# Tuning a Minibinder Against a Halobacterial Output Domain

The starting design is a helical minibinder of 92 residues with no reliably predicted placement on its target, a halobacterial output domain-containing protein from Halobacteria. All structures and binding effects here are computed estimates, untested by experiment.

Target sequence: MNAPAPTRTHDPISVRVVTAVAEAAGTDPIDLEPPLYHSVDPEALDRLLCTGLDGQIRFEYRGYTVTVQGDGTVSVDGVTDTDSQ

Starting binder: SEEEVAIAALRAVAYLYLLKGKSEEELEKILEEIIKKLSEKERKKVKKKVAEQLERLKTDPLFRKIFVYHIFLGEYKDDPELMKRIKEILNQ

Here is the predicted structure of the unmutated complex.
Amino acid sequence: MNAPAPTRTHDPISVRVVTAVAEAAGTDPIDLEPPLYHSVDPEALDRLLCTGLDGQIRFEYRGYTVTVQGDGTVSVDGVTDTDSQ
Amino acid sequence: SEEEVAIAALRAVAYLYLLKGKSEEELEKILEEIIKKLSEKERKKVKKKVAEQLERLKTDPLFRKIFVYHIFLGEYKDDPELMKRIKEILNQ
Repeated sequence: MNAPAPTRTHDPISVRVVTAVAEAAGTDPIDLEPPLYHSVDPEALDRLLCTGLDGQIRFEYRGYTVTVQGDGTVSVDGVTDTDSQ
Repeated sequence: SEEEVAIAALRAVAYLYLLKGKSEEELEKILEEIIKKLSEKERKKVKKKVAEQLERLKTDPLFRKIFVYHIFLGEYKDDPELMKRIKEILNQ
């Protein structure tokens, strides 16, 4: 059974993670240091999630806690906005 | 699974397009080789996903930069020719 929601899978998960963290940090994705590969293997992340896990994957990136659900939903929880305001 | 093949195909196509400068005709041939073991239904799904992502690579400089900086840089940082191309893309 490999019929995921079509509108959510056109970008690799690793790209979606970078975009979400950049948004949370208020910066361009290309200004986001360090690059994603320092914190997680982007190829492994993409491969793991295509199995359709019922759970989630959680890792730290640039001081944020990144959670990726089995359906590909990316959540970013971190410290940046409270320190700025 | 077809999703694993789609991700591998996208990474290969992105690598060849961005870093090796392959034409769309060459990319299509390579994609067909990657997906040839899939069923017709699965091949159609993978081709659609790859075509959508290739269009973004062609039209969206930020998408190209994300690929080279966050995904490819670590793998190819020791290759001077590829690093030159990566830096060119990052400066677009």

Each trial makes substitutions in the parent sequence, meaning the best binder so far.

## Trial 1

Q: Binder Gln53, in helix 3, has no assignable contacts. Does Gln53→Lys reduce predicted affinity for the target?

A: Yes, it reduces it, and the parent stays. Neither design has a dependable placement, so contacts cannot explain why.

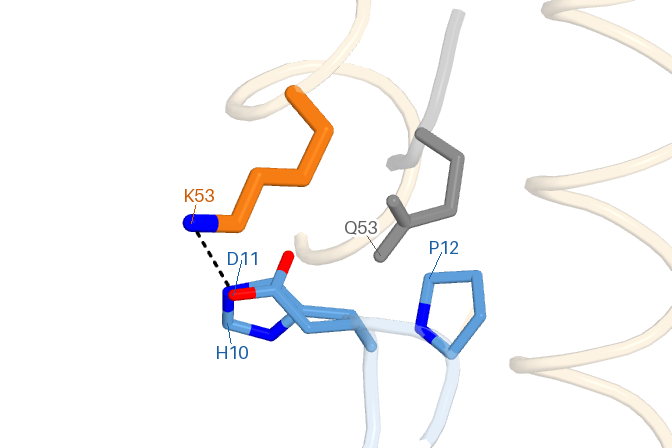
Gln53→Lys near target His10, Asp11 and Pro12, with the old side chain gray, the new orange and target residues blue. These views use one predicted model apiece and draw its polar contacts as dashes; a bond that most other predictions lack is treated as absent in the text.

## Trial 2

Q: Binder Ile7 and Leu10, in helix 1, also lack assignable contacts. Do Ile7→Trp and Leu10→Gln tighten or loosen the modelled complex?

A: They tighten it, and this becomes the parent sequence. The binder now has a defined position: Trp7 lies against target Glu43, Asp46, Arg47 and Cys50, while Gln10 grazes target His10. The broad indole ring may help by covering that helical surface, but neither substitution can be credited alone.

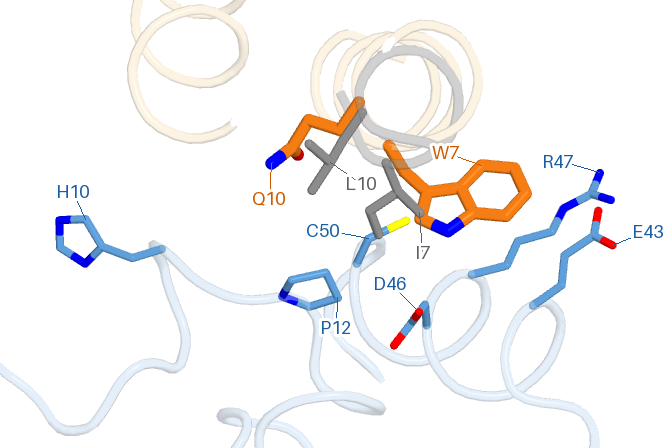
Ile7→Trp and Leu10→Gln with target His10, Glu43, Asp46, Arg47 and Cys50.

## Trial 3

Q: In binder helix 3, Glu52 brushes target His10 and Arg56 forms a salt bridge with target Asp11. Would you keep or drop a variant with Glu52→Phe and Arg56→Lys?

A: Either way; predicted binding hardly shifts, so the parent stays. Phe52 rests on target His10, Lys56 retains the salt bridge, and binder Trp7 reaches target Pro12. Conserving the positive charge may be what matters, and the added packing brings no evident net gain.

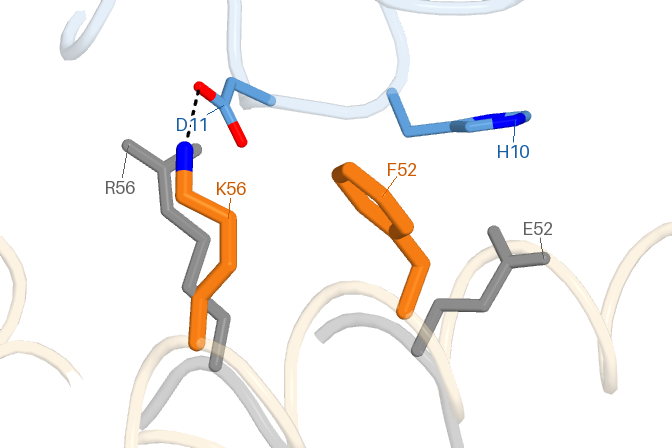
Glu52→Phe and Arg56→Lys with target His10 and Asp11.

## Trial 4

Q: Binder Glu3, in helix 1, skims target Cys50, and Ile66, in helix 4, nestles against target Val15, Val18 and Pro29. What would you expect from Glu3→Ser with Ile66→Arg?

A: Expect much weaker binding, likely. The variant loses its defined placement and is discarded. Forcing a charge onto a nonpolar patch is the more plausible cause, though the substitutions were not separated.

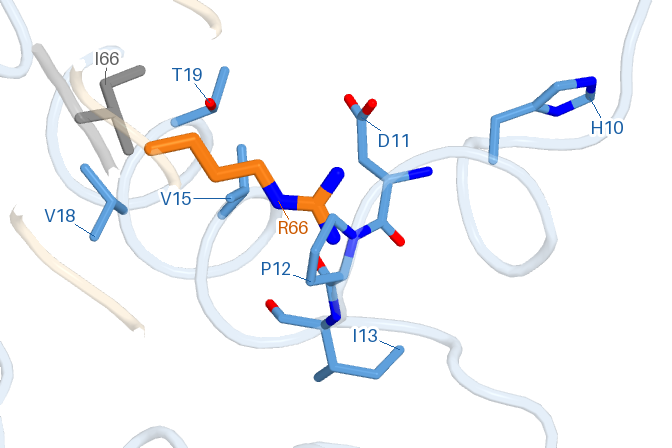
Ile66→Arg, laid onto the earlier design's pose, near target Val15, Val18 and Thr19.

## Trial 5

Q: Binder Glu75, in helix 4, sits near the similarly charged target Glu43. Does Glu75→Ile reduce predicted affinity?

A: Yes, it reduces it, and Glu75 stays. The binder's position becomes uncertain. Removing a repulsion should ordinarily help, so the contacts leave this unexplained.

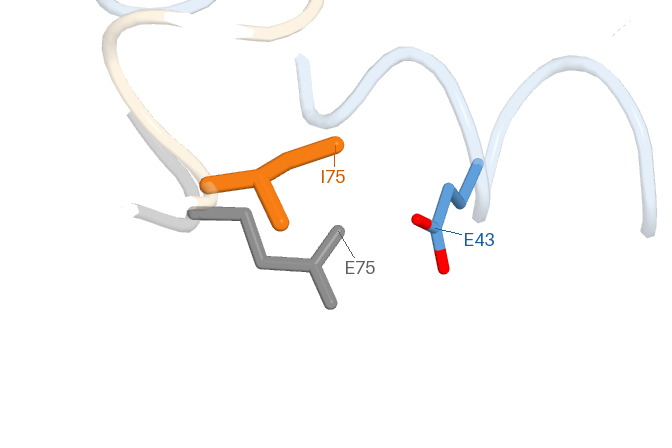
Glu75→Ile beside target Glu43.

## Trial 6

Q: Binder Ile71, in helix 4, touches target Ser14 and Pro42. In the computational model, does Ile71→Phe tighten or loosen the complex?

A: It loosens the complex, so Ile71 remains. No dependable arrangement emerges, perhaps because a rigid ring is too bulky for the space isoleucine fills.

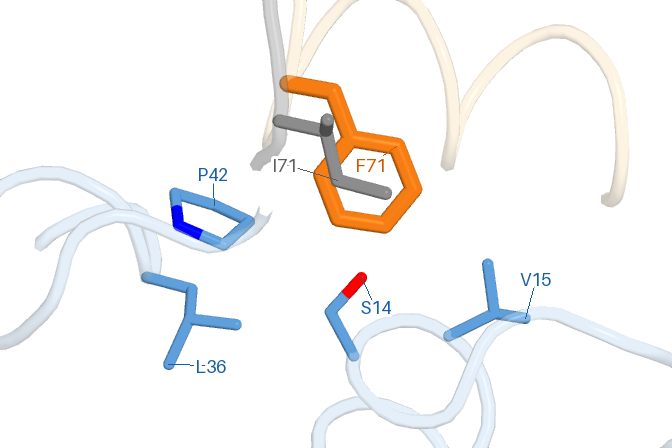
Ile71→Phe among target Ser14, Val15, Leu36 and Pro42.

## Trial 7

Q: Binder Arg11, in helix 1, leans on target Glu43, and Phe63, in helix 4, on target Asp11 and Val15. Would you keep or drop Arg11→Met with Phe63→Val?

A: Drop it; predicted binding suffers greatly, and the binder cannot be placed reliably. Losing a positive charge beside an acidic residue, losing aromatic coverage, or both could be responsible.

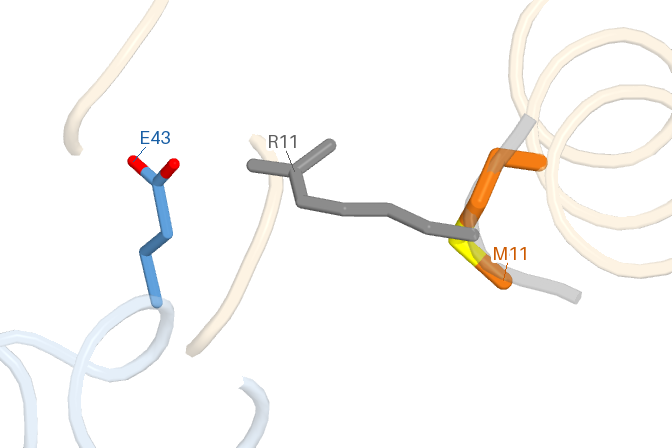
Arg11→Met beside target Glu43.

## Trial 8

Q: Binder Lys65, in helix 4, lies against target Ile30. What would you expect from Lys65→Trp?

A: Expect weaker binding, likely, so the parent stays. The placement becomes unclear. Although target Ile30 is hydrophobic, its surroundings may accommodate a flexible chain more easily than a large double ring.

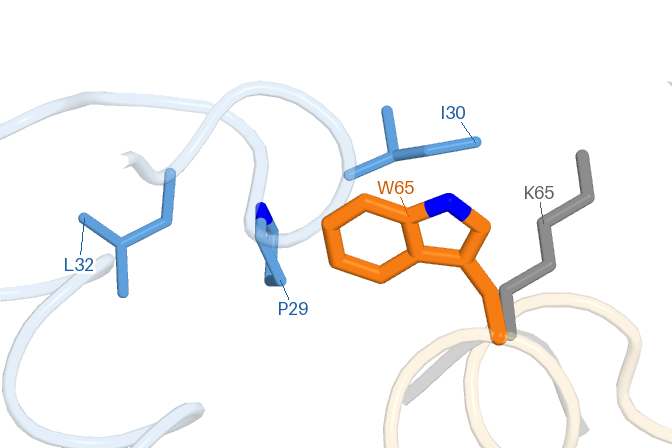
Lys65→Trp with target Pro29, Ile30 and Leu32.

## Trial 9

Q: Binder His70, in helix 4, sits among target Val18, Leu32, Pro35 and Leu36, hydrogen-bonding to the target backbone at Pro29 and Leu36. Does His70→Trp reduce predicted affinity?

A: Yes, it reduces it, and His70 stays. The complex loses its defined geometry. Tryptophan is probably too large to reproduce histidine's fit and hydrogen bonds.

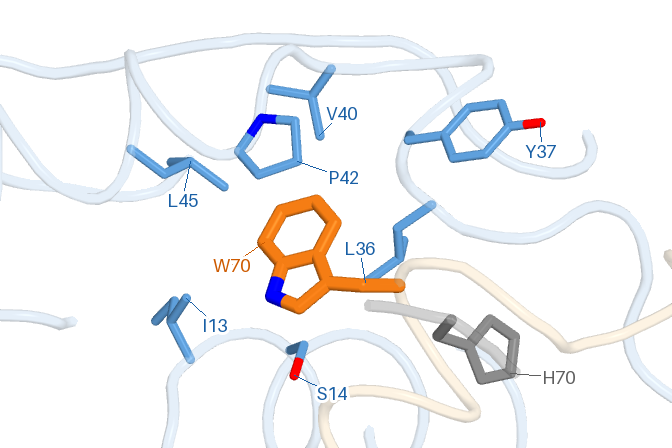
His70→Trp near target Ser14, Leu36, Tyr37 and Pro42.

## Trial 10

Q: With binder His70 in that same niche, does His70→Arg tighten or loosen the modelled complex?

A: It loosens it severely and is discarded, again without a trustworthy placement. Arginine can donate hydrogen bonds, but its length and charge probably suit these nonpolar surroundings even less than tryptophan's bulk.

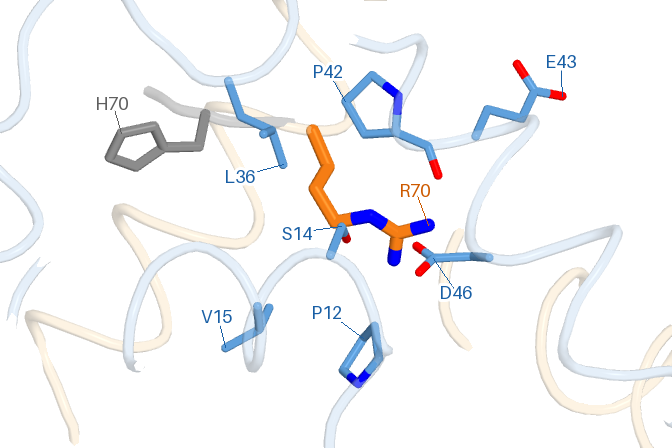
His70→Arg, laid onto the earlier design's pose, near target Ser14, Val15, Leu36 and Pro42.

## Trial 11

Q: In binder helix 4, Lys65 contacts target Ile30 and Phe67 covers target Pro12. Would you keep or drop Lys65→His with Phe67→Ile?

A: Keep it; predicted binding improves, and both substitutions enter the parent sequence. His65 still touches target Ile30 and adds a hydrogen bond to its backbone, while Ile67 just reaches target Val15. Target Pro29 loses its contact with binder Ile66 and its hydrogen bond with binder His70. The new bond may outweigh these losses, though Ile67 could also contribute.

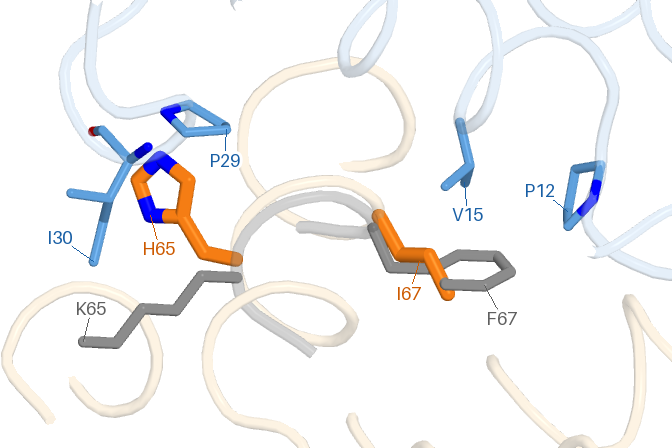
Lys65→His and Phe67→Ile with target Pro12, Val15, Pro29 and Ile30.

## Trial 12

Q: Binder Trp7 spans target Glu43, Asp46, Arg47 and Cys50. What would you expect from Trp7→Asn?

A: Expect roughly unchanged binding; the parent keeps Trp7. Asn7 touches only target Cys50, while binder His70 gains a backbone-to-backbone hydrogen bond with target Tyr37. Either that bond compensates, or the indole matters less than its footprint suggests.

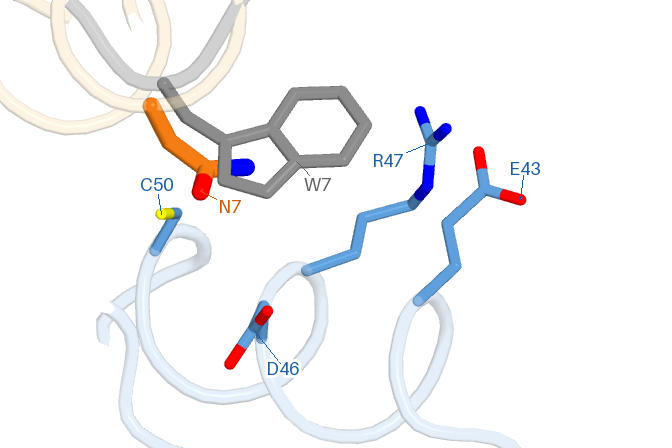
Trp7→Asn with target Glu43, Asp46, Arg47 and Cys50.

## Trial 13

Q: Binder Glu4, in helix 1, grazes target Cys50. Does Glu4→Gly reduce predicted affinity?

A: No, it leaves it about as is, and the parent stays. Gly4 makes no lasting contact, suggesting that the glutamate contributes little.

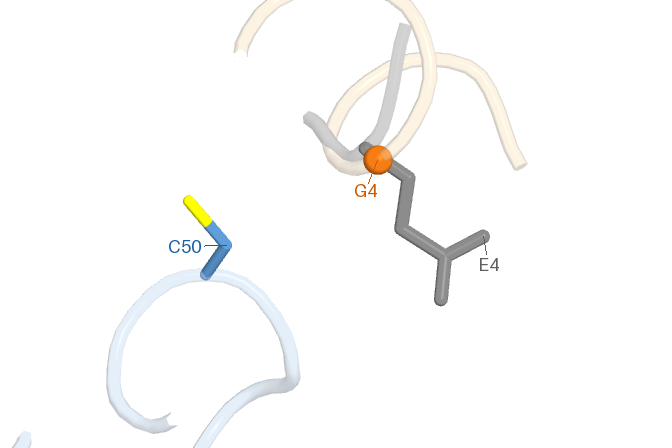
Glu4→Gly near target Cys50.

## Trial 14

Q: Binder Gln53 has no persistent contact with the target. Does Gln53→Arg tighten or loosen the modelled complex?

A: It tightens it, and Arg53 joins the parent sequence. Arg53 hydrogen-bonds to the backbone of target His10 and rests on target Pro12, and the backbones of binder His70 and target Tyr37 form a hydrogen bond too. Arginine's reach and guanidinium group may matter more than charge alone, since lysine fared worse here, although in a parent with no settled placement.

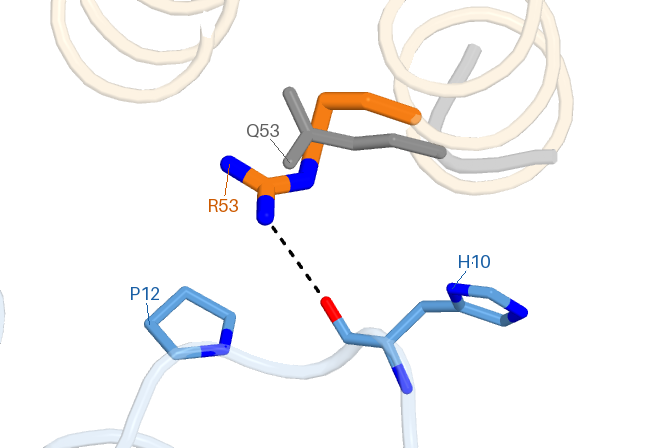
Gln53→Arg with target His10 and Pro12.

## Trial 15

Q: Binder Glu4 still only brushes target Cys50. Would you keep the Glu4→Leu variant or drop it?

A: Keep it; predicted binding improves, and Leu4 is carried forward. It lightly touches target Arg47, Cys50 and Thr51, while binder Ile71 loses contact with target Ser14. Since glycine was neutral, leucine's nonpolar surface or helix-forming tendency may be the benefit, but such faint contacts explain little.

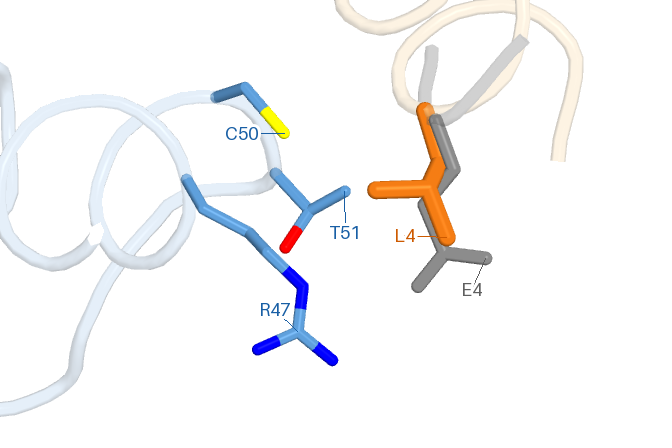
Glu4→Leu with target Arg47, Cys50 and Thr51.

## Trial 16

Q: Binder Arg56 forms a salt bridge with target Asp11. What would you expect from Arg56→Ser?

A: Expect much weaker binding, likely, so Arg56 stays. Short, uncharged serine holds no steady contact. Together with the tolerated lysine in trial 3, this suggests that the charge pair is a major anchor.

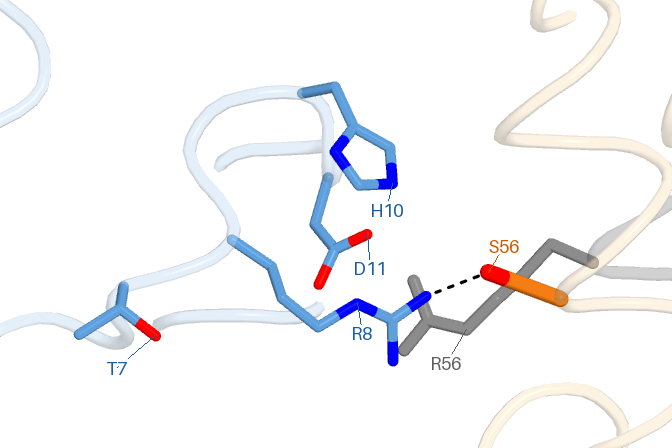
Arg56→Ser with target Thr7, Arg8, His10 and Asp11.

## Trial 17

Q: Binder Ala6, in helix 1, has no lasting target contact, while Arg56 pairs with target Asp11. Does Ala6→Lys with Arg56→Ser reduce predicted affinity?

A: Yes, it reduces it sharply, and the parent stays. Neither new residue engages the target. Binder Glu3, Glu52 and Ile67 settle against target Cys50, His10 and Val15, respectively, but apparently cannot replace the salt bridge. Ser56 alone causes a large loss, so the role of Lys6 is unclear.

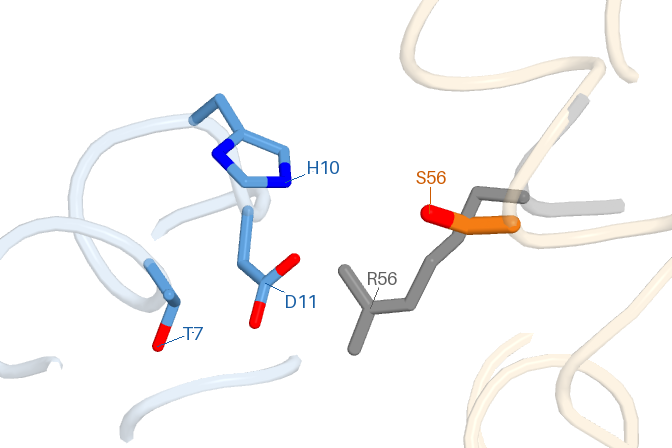
Arg56→Ser with target Thr7, His10 and Asp11.

## Trial 18

Q: In binder helix 4, Tyr69 rests on target Pro35 and Leu73 on target Tyr37. Do Tyr69→Phe and Leu73→Phe tighten or loosen the modelled complex?

A: They loosen it greatly and are discarded. Both contacts persist, Phe69 adds target Glu33, and binder Ile71 regains target Ser14. Binder Glu75 now approaches target Asp41, which may cause repulsion, but the contacts do not clearly explain so large a loss.

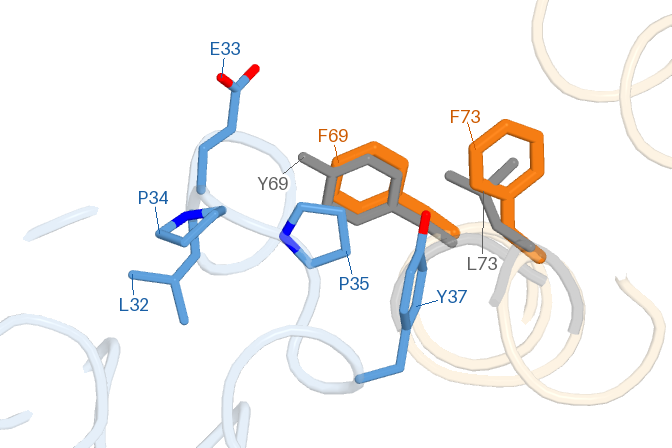
Tyr69→Phe and Leu73→Phe with target Glu33, Pro35 and Tyr37.

## Trial 19

Q: Binder Ala6 has no steady partner on the target, while His65 touches target Ile30 and hydrogen-bonds to its backbone. Would you keep or drop Ala6→Lys with His65→Lys?

A: Drop it; predicted binding suffers greatly. Lys65 still touches target Ile30 but lacks the hydrogen bond, the binder shifts, and binder Leu62 loses its own contact with that isoleucine. This fits a positioning role for His65, though Lys6 may share the blame.

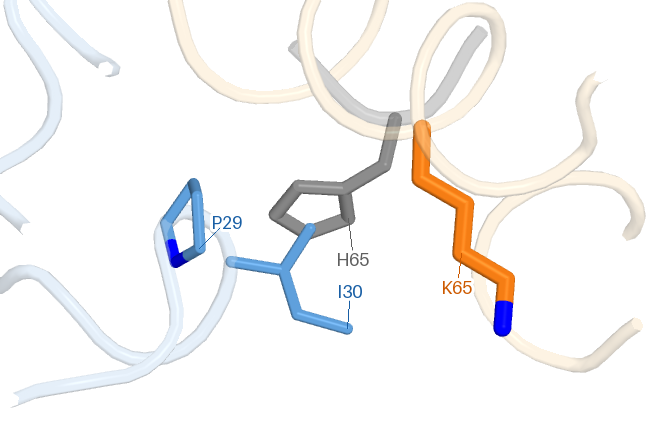
His65→Lys with target Pro29 and Ile30.

## What this target wants

The best design comes from trial 15. It carries Glu4→Leu, Ile7→Trp, Leu10→Gln, Gln53→Arg, Lys65→His and Phe67→Ile, and is predicted to bind far better than the start, with a confidently modelled interface.

Final binder: SEELVAWAAQRAVAYLYLLKGKSEEELEKILEEIIKKLSEKERKKVKKKVAERLERLKTDPLFRHIIVYHIFLGEYKDDPELMKRIKEILNQ

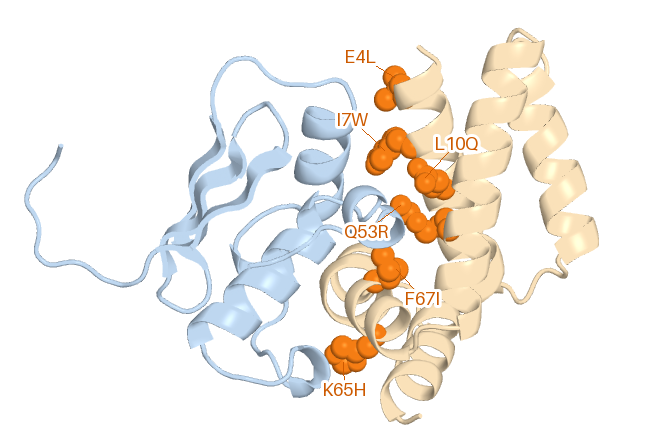
The final complex, with the target pale blue, the binder pale orange and side chains that differ from the start as orange spheres.

The predictions favor a closely fitted, largely nonpolar face on binder helix 4. Leu62 meets target Pro29 and Ile30, while Phe63 and Ile66 cover target Pro12, Val15 and Val18. Binder Tyr69, Ile71 and Leu73 meet target Pro35, Pro42 and Tyr37, respectively. Histidine appears well suited to binder positions 65 and 70, where it combines compact packing with hydrogen bonds to the target backbone.

On binder helix 3, the predictions favor arginine at 53, reaching target His10 and Pro12, and a long, positive side chain at 56 for target Asp11. On helix 1, Trp7 and Arg11 lie around target Glu43; position 7 also tolerates asparagine, and leucine is preferred at 4.

The models argue against removing the salt bridge, placing larger aromatic rings at binder positions 65, 70 or 71, and putting arginine at 70. With less certainty about the individual substitutions, they also disfavor arginine at 66, methionine at 11 with valine at 63, and paired phenylalanines at 69 and 73.